The starting design was a 124-residue nanobody that sat against the helices and N-terminal loop of a toxin from Caulobacterales, possibly one domain of the full protein. All binding outcomes and structures here are computational predictions, not measured values.

Target sequence: MKAYRLSHKARRDLDDIWDYSRGLWGARRGASYLHDIRTAIELVAERPSIGAVLEDLPAYRRRSVGSHMILYRLQDGVIMIVRVLHQNMDAARALSEH

Starting nanobody: QVQLVESGGGLVQAGGSLRLSCAASGFTSSIKSMAWFRRAPGKEREFVAAINLRVWIFFYTDSVKGRFTISRDHAKNTVSLQMNSLRPEDTAVYYCAASRRAWGTSLDDEYDYWGQGTRVTVSA

In silico complex, binder last:
């Protein structure tokens, strides 16, 4: 398993996805969805090239999982998961916010 | 202000099983994830398994998948590691770790609290 880091915002994104998914589908199905996202994060850490480069922000890549996209970059030799956003959100705008 | 205490280590023959426990005390409401790490003689500390305490999401390093199971006790902030089909290369001091972050990773610098460790020895 390749190492990765989660940004503070990505951790909040995952918490929000859990709360929303639990509210809609119940704890079991919500947890299954979060496991899918975790698996996709691990795959991205193992093979970073599977995500598409963001045209306007070429240091970043994106990879879809379910109704979300994982936004990531290489930082200090380790994959940094910067955000996990709903697929309908503007990735470039979200990445420009701090 | 959070204390972690491991128990359950010992000597076991290859192919055997052990169950480790980690009890958290102090300001435990701040803890959102817990993990097990291990340090074999002459090696760096390595990640074994982690669990998110709000969500039953857990993950394992590849060498223990299918043999080790991390779980949370219902009654307390206690996390267990069931270790089956033990091998001599599983010999290590096992450390419990906890994070105020909900989503612990395999990187040990992301964990805020650490136990003193419990020794596991697997004889051939």
């Amino acid at each position: 398993m390749k190492a990765y880091r989660l940004s503070h915002k990505a951790r909040r994104d995952l918490d929000d996805i859990w709360d929303y998914s639990r509210g809609l589908w119940g704890a079991r199905r919500g947890a299954s969805y979060l496991h899918d996202i975790r698996t996709a994060i691990e795959l991205v850490a193992e093979r970073p090239s599977i995500g598409a480069v963001l045209e306007d922000l070429p240091a970043y890549r994106r990879r879809s999982v379910g109704s979300h996209m994982i936004l990531y970059r290489l930082q200090d030799g380790v994959i940094m998961i910067v955000r996990v956003l709903h697929q309908n959100m503007d990735a470039a705008r979200a990445l420009s916010e701090h | 202000q959070v204390q972690l205490v491991e128990s359950g280590g010992g000597l076991v023959q290859a192919g055997g099983s052990l169950r480790l426990s980690c009890a958290a005390s102090g300001f435990t409401s701040s803890i959102k994830s817990m993990a097990w790490f291990r340090r074999a003689p002459g090696k760096e500390r390595e990640f074994v398994a982690a669990i998110n305490l709000r969500v039953w999401i857990f993950f394992y390093t590849d060498s223990v998948k299918g043999r080790f199971t991390i779980s949370r006790d219902h009654a307390k902030n206690t996390v267990s590691l069931q270790m089956n089909s033990l091998r001599p290369e599983d010999t290590a001091v096992y450390y419990c770790a906890a994070s105020r972050r909900a989503w612990g990773t395999s990187l040990d610098d992301e964990y805020d609290y650490w136990g003193q460790g419990t020794r596991v020895t697997v004889s051939a």

Numbering is sequential along each chain, not by an antibody scheme. CDR2 lay against the target's W18, A31, L34 and R38, CDR3 reached from the target's A3 to D15, and the framework touched the target's M1. All mutations were in the nanobody, and each variant was built on and compared with the current lead.

R54I, in CDR2, scored below the starting design. The arginine had formed salt bridges with the target's D15 and D19, despite sitting near the positive R22. The variant could not be placed reliably, but losing both charge pairs probably cost more than relieving that repulsion gained.

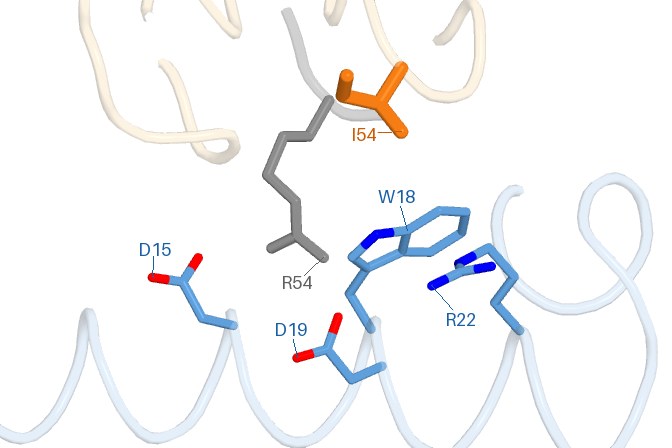
R54I beside target D15, W18, D19 and R22, with the old side chain gray, the new one orange and target residues blue. Each close-up shows one of several predicted models, with close polar atoms joined by dashes; the discussion ignores those that don't recur across predictions.

G104S, in CDR3, was computed to be favorable and gave the new lead. Glycine had grazed the target's R11 and R38, and serine only grazed R11, so contacts did not explain the gain. A small residue less flexible than glycine may have steadied the loop.

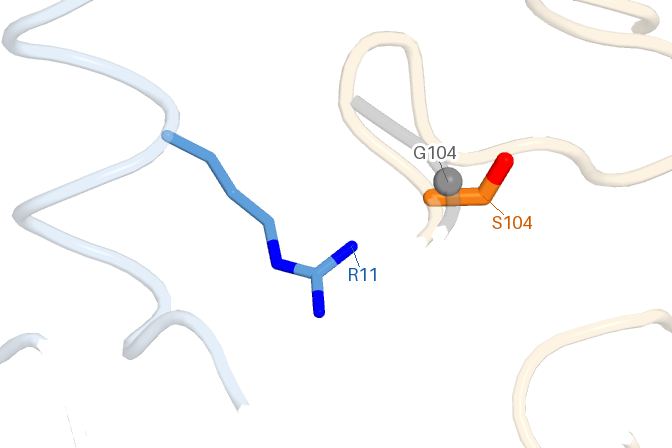
G104S next to target R11.

E110D, in CDR3, left predicted affinity about the same and was not kept. Glutamate had paired with the target's R5 and R11, whereas the shorter aspartate reached only R11, and the nanobody's W103 lost its packing against R11. A negative charge with one partner apparently sufficed.

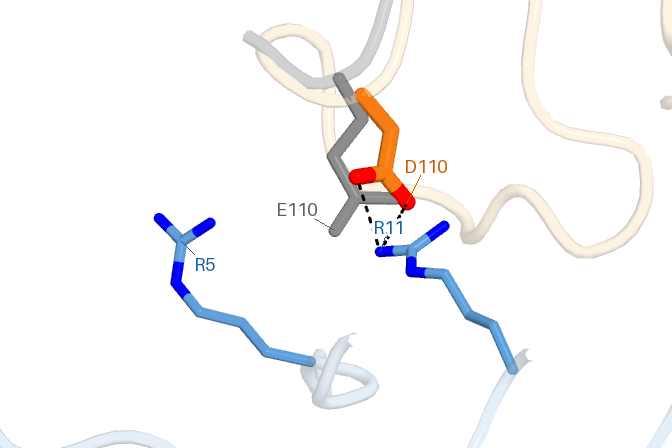
E110D with target R5 and R11.

Together, I57Y and F59I in CDR2 were predicted to destabilize the complex greatly. I57 had rested on the target's L34 and H35, and F59 on R38. No dependable pose emerged. Tyrosine may have crowded the helix, or isoleucine may have been a poor substitute for a flat ring against arginine.

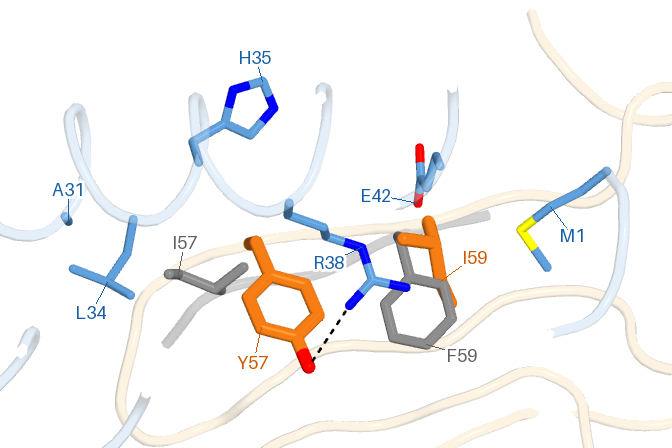
I57Y and F59I among target M1, L34, H35 and R38.

The CDR3 pair A102W and E110R scored far below the current lead. A102 had only brushed the target's D15, while E110 had bridged R5 and R11. The variant's placement was uncertain. Repulsion between the new arginine and those two was a plausible cause, though the bulky tryptophan could have contributed.

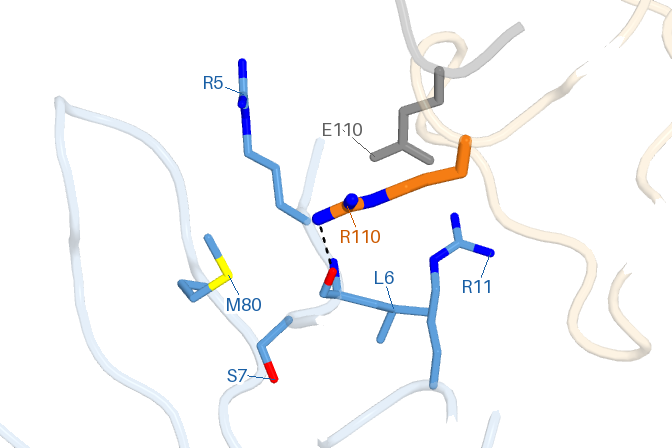
E110R near target R5, L6, S7 and R11.

With I57V in CDR2 and L107F in CDR3, predicted affinity was higher, and both were carried forward. Valine kept the contacts with the target's L34 and H35. Phenylalanine retained leucine's contacts with A3 and R5 and added Y4 and V78. In the framework, D62 now packed against the target's M1, and K65 paired with the target's E42. The ring's wider coverage seemed the likelier source of the gain, but neither mutation was tested alone.

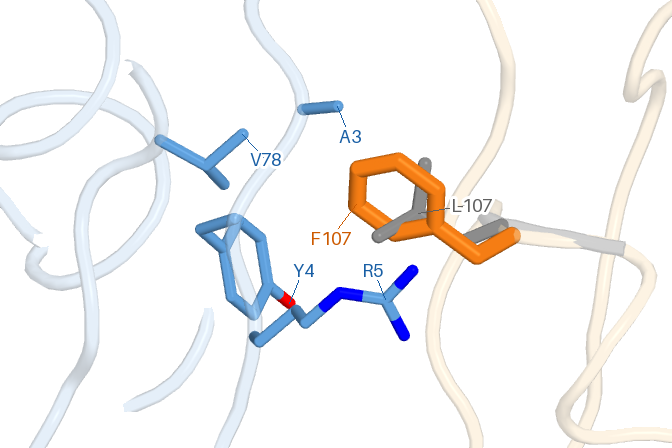
L107F against target A3, Y4, R5 and V78.

A variant carrying W103S and E110Y in CDR3 was far less likely to bind, by the model. W103 had nestled against the target's R11, L14 and L34 and hydrogen-bonded to D15, and E110 had held its two salt bridges. No reliable pose was found. Removing the large ring, the negative charge or both could have been responsible.

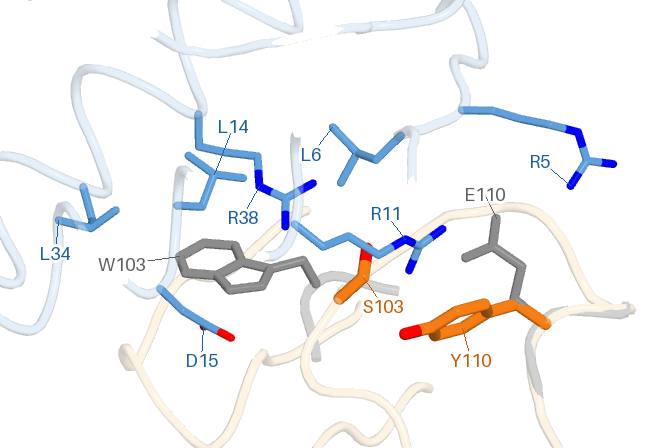
W103S and E110Y laid onto the earlier design's pose, near target R5, R11, L14, D15 and L34.

Combining A102P with F107L in CDR3 was computed to be strongly unfavorable. A102 had made no consistent contact, F107 had covered the target's A3, Y4, R5 and V78, and the variant had no clear placement. Since earlier leads had tolerated L107, proline's constraint on the loop backbone was the stronger suspect.

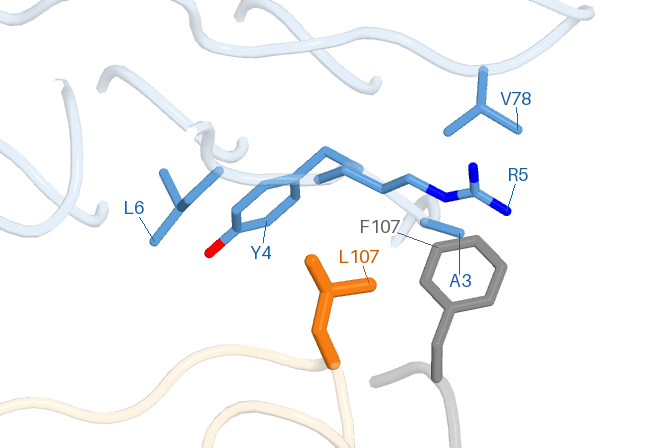
F107L beside target A3, Y4, R5, L6 and V78.

T105R, in CDR3, lowered predicted affinity sharply. Threonine had fitted against the target's Y4 and L6, and the model could not settle on a pose with arginine. A long, positive side chain was probably ill suited to this spot on an already arginine-rich surface.

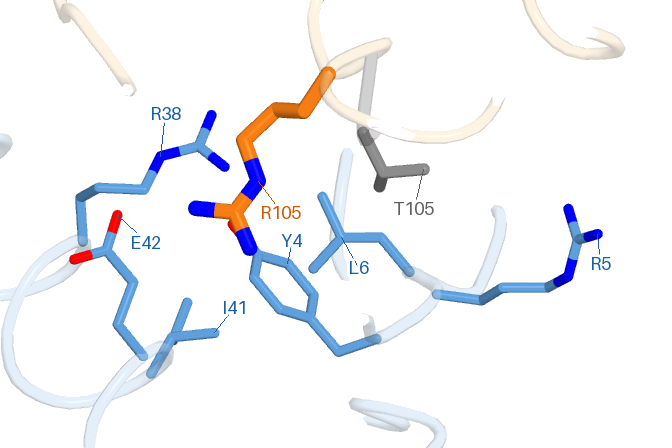
T105R laid onto the earlier design's pose, near target Y4, R5, L6 and R38.

A102Y, in CDR3, scored above the current lead and was kept. Where alanine had lacked a steady partner, tyrosine lightly touched the target's D15. The nanobody's S104 gained a backbone hydrogen bond with the target's R38, while R54 lost its bridge to D19 and W103 its packing against R11. These mixed changes offered no clear explanation, although the loop may have settled differently.

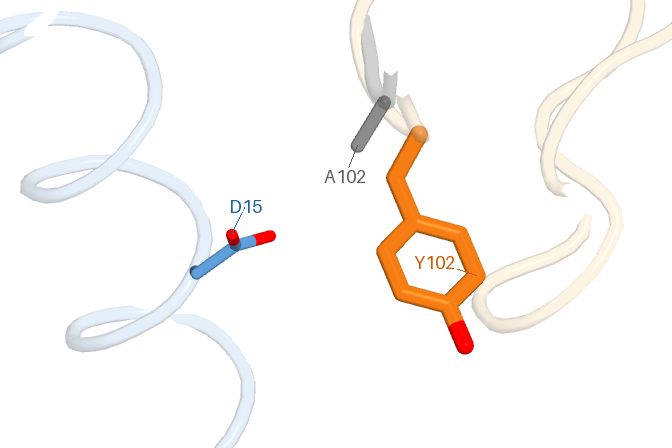
A102Y next to target D15.

V55P and V57I, both in CDR2, were predicted to stabilize the complex, and this variant became the lead. Position 55 still met the target's W18, A31 and L34, and position 57 still met L34, H35 and R38. Nearby, the nanobody's W56 gained a backbone hydrogen bond with H35, and R54 regained D19 while approaching R22. The nanobody's F47 and D62 lost packing against M1, as did F58 against H35. Proline may have preshaped the loop, but its effect was not separated from isoleucine's.

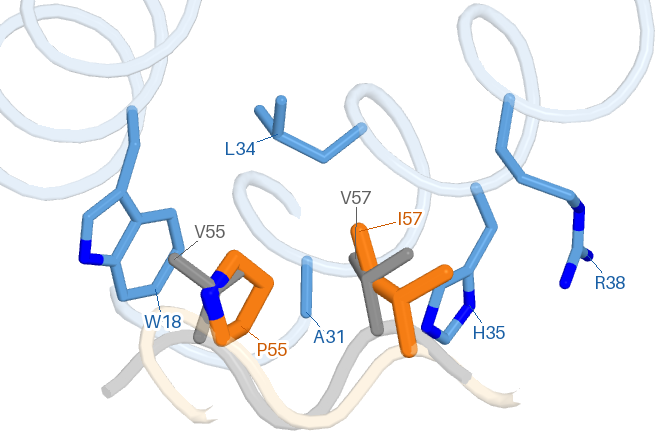
V55P and V57I against target W18, A31, L34, H35 and R38.

With W103F in CDR3, predicted affinity was much lower. In the current lead, tryptophan hydrogen-bonded to the target's Y4 and contacted Y4, L6, L14, L34 and R38. Phenylalanine kept the backbone hydrogen bond with R11 but packed only against L14 and D15, and CDR2 lost backbone hydrogen bonds with H35 and R38. The site apparently needed the indole's size, and perhaps its NH, beyond simple aromatic character.

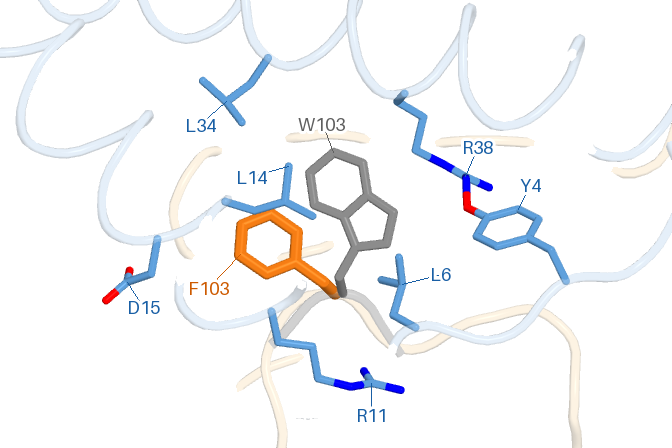
W103F among target Y4, L6, R11, L14, D15, L34 and R38.

Y102W with E110K, in CDR3, made binding far less likely, by the model. Y102 had by then settled against the target's L14 and D15, with a backbone hydrogen bond to R11, and E110 still paired with R5 and R11. The variant's pose was unresolved. Charge reversal was again a plausible cause, but again it came with a tryptophan at 102.

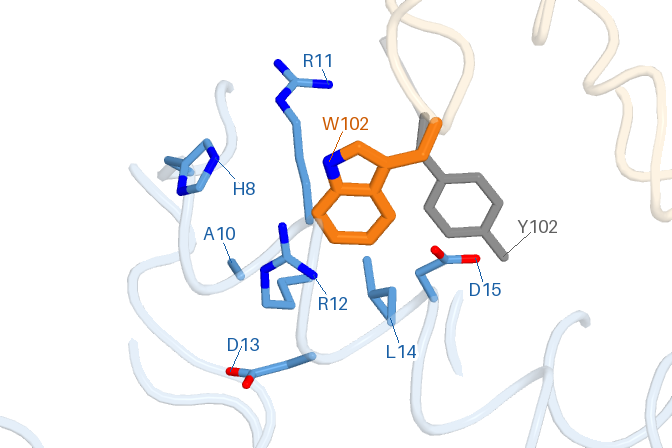
Y102W laid onto the earlier design's pose, near target R11, L14 and D15.

F107E, in CDR3, was computed to be highly unfavorable. The ring had spread across the target's A3, Y4, R5 and V78, and glutamate yielded no trustworthy pose. Despite the nearby R5, this patch seemed to call for a hydrophobic side chain, as both leucine and phenylalanine had packed there.

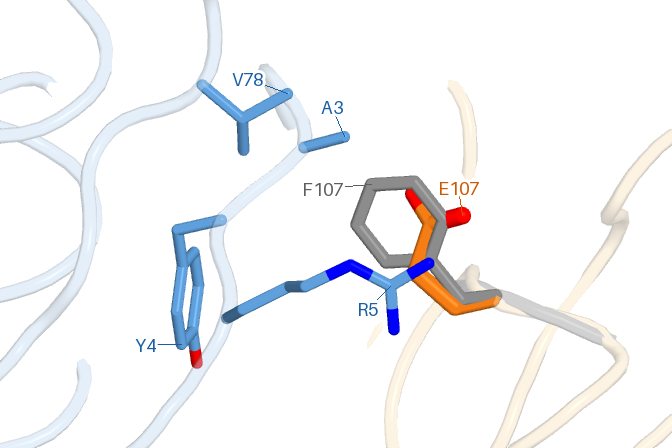
F107E laid onto the earlier design's pose, with target A3, Y4, R5 and V78.

The neighboring CDR3 mutations R101H and Y102K scored far below the current lead. Histidine, like arginine before it, only skimmed the target's R11. Lysine traded tyrosine's packing and backbone hydrogen bond for a salt bridge with the target's D15. Although the nanobody's W103 and F47 gained contacts, its R54 lost D15, W18 and D19. Lysine may have competed with R54 for the same acid, though histidine's share was unknown.

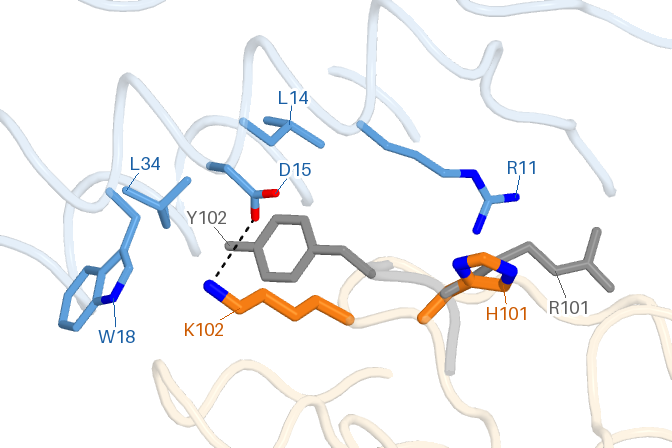
R101H and Y102K near target R11, L14, D15, W18 and L34.

F59Y, in CDR2, was predicted to destabilize the complex substantially. Both rings lay against the target's M1 and R38. Elsewhere, the nanobody's W56 and Y60 lost backbone hydrogen bonds with H35 and M1, respectively, and Y102 left L14, while T105 gained Y4. Accommodating the extra hydroxyl may have shifted the whole interface.

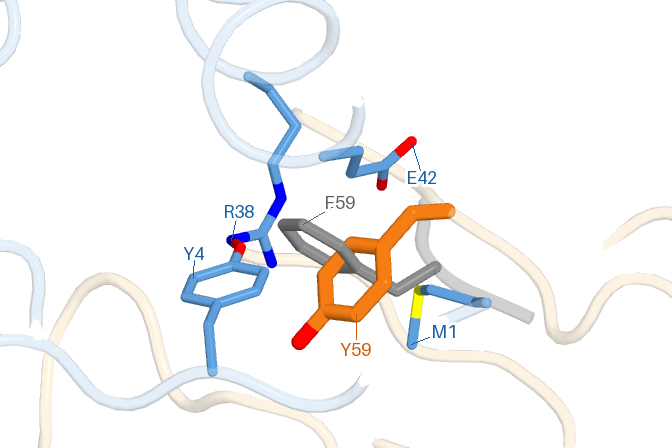
F59Y with target M1, Y4, R38 and E42.

With S104L in CDR3, the nanobody was much less likely to bind, by the model. Serine had scarcely reached the target's R11, and the variant could not be positioned with confidence. Given that glycine and serine both fitted, leucine was probably too large for this part of the loop.

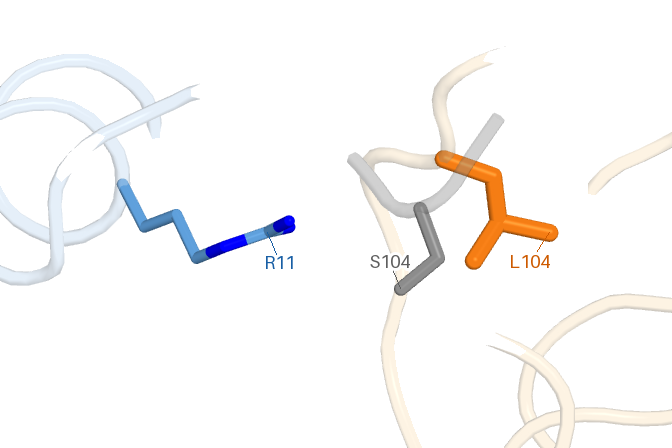
S104L next to target R11.

The best design overall carried V55P, A102Y, G104S and L107F, with position 57 back at isoleucine. It scored far above the starting design, and its interface was modelled with confidence.

Final nanobody: QVQLVESGGGLVQAGGSLRLSCAASGFTSSIKSMAWFRRAPGKEREFVAAINLRPWIFFYTDSVKGRFTISRDHAKNTVSLQMNSLRPEDTAVYYCAASRRYWSTSFDDEYDYWGQGTRVTVSA

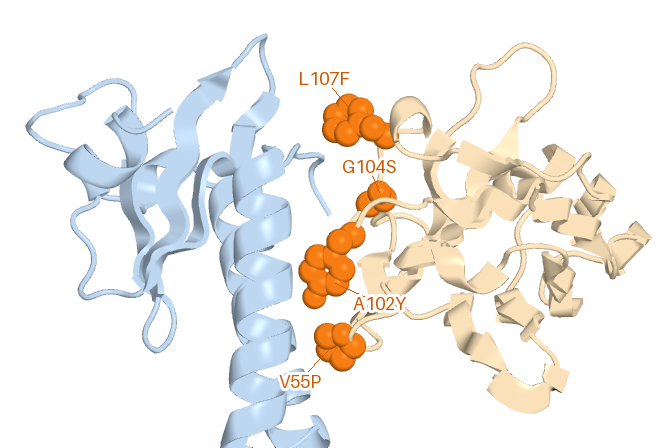
The final complex, with the target pale blue, the nanobody pale orange and side chains that differ from the start as orange spheres.

The predictions favored a hydrophobic center flanked by complementary charges. In CDR3, that meant tryptophan at 103 among the target's Y4, L6, L14 and L34, tyrosine at 102 over L14 and D15, and a hydrophobic residue such as phenylalanine at 107 over A3, Y4 and V78. In CDR2, it meant compact nonpolar residues at 55 and 57 against the helices, and phenylalanine at 59 against the target's M1 and R38. The favored charges were arginine at 54 for the target's D15 and D19, and either acid at 110 for R11. The nanobody's D109 also paired with the target's R5 but was never varied. Positions 104 and 105 did best with small side chains, serine and threonine.

The model disfavored a smaller ring at 103, a hydroxyl at 59, bulk at 104, arginine at 105, an acid at 107 and loss of the arginine at 54. Positive charge at 110 and proline, lysine or tryptophan at 102 also looked worth avoiding, although each was seen only alongside another mutation.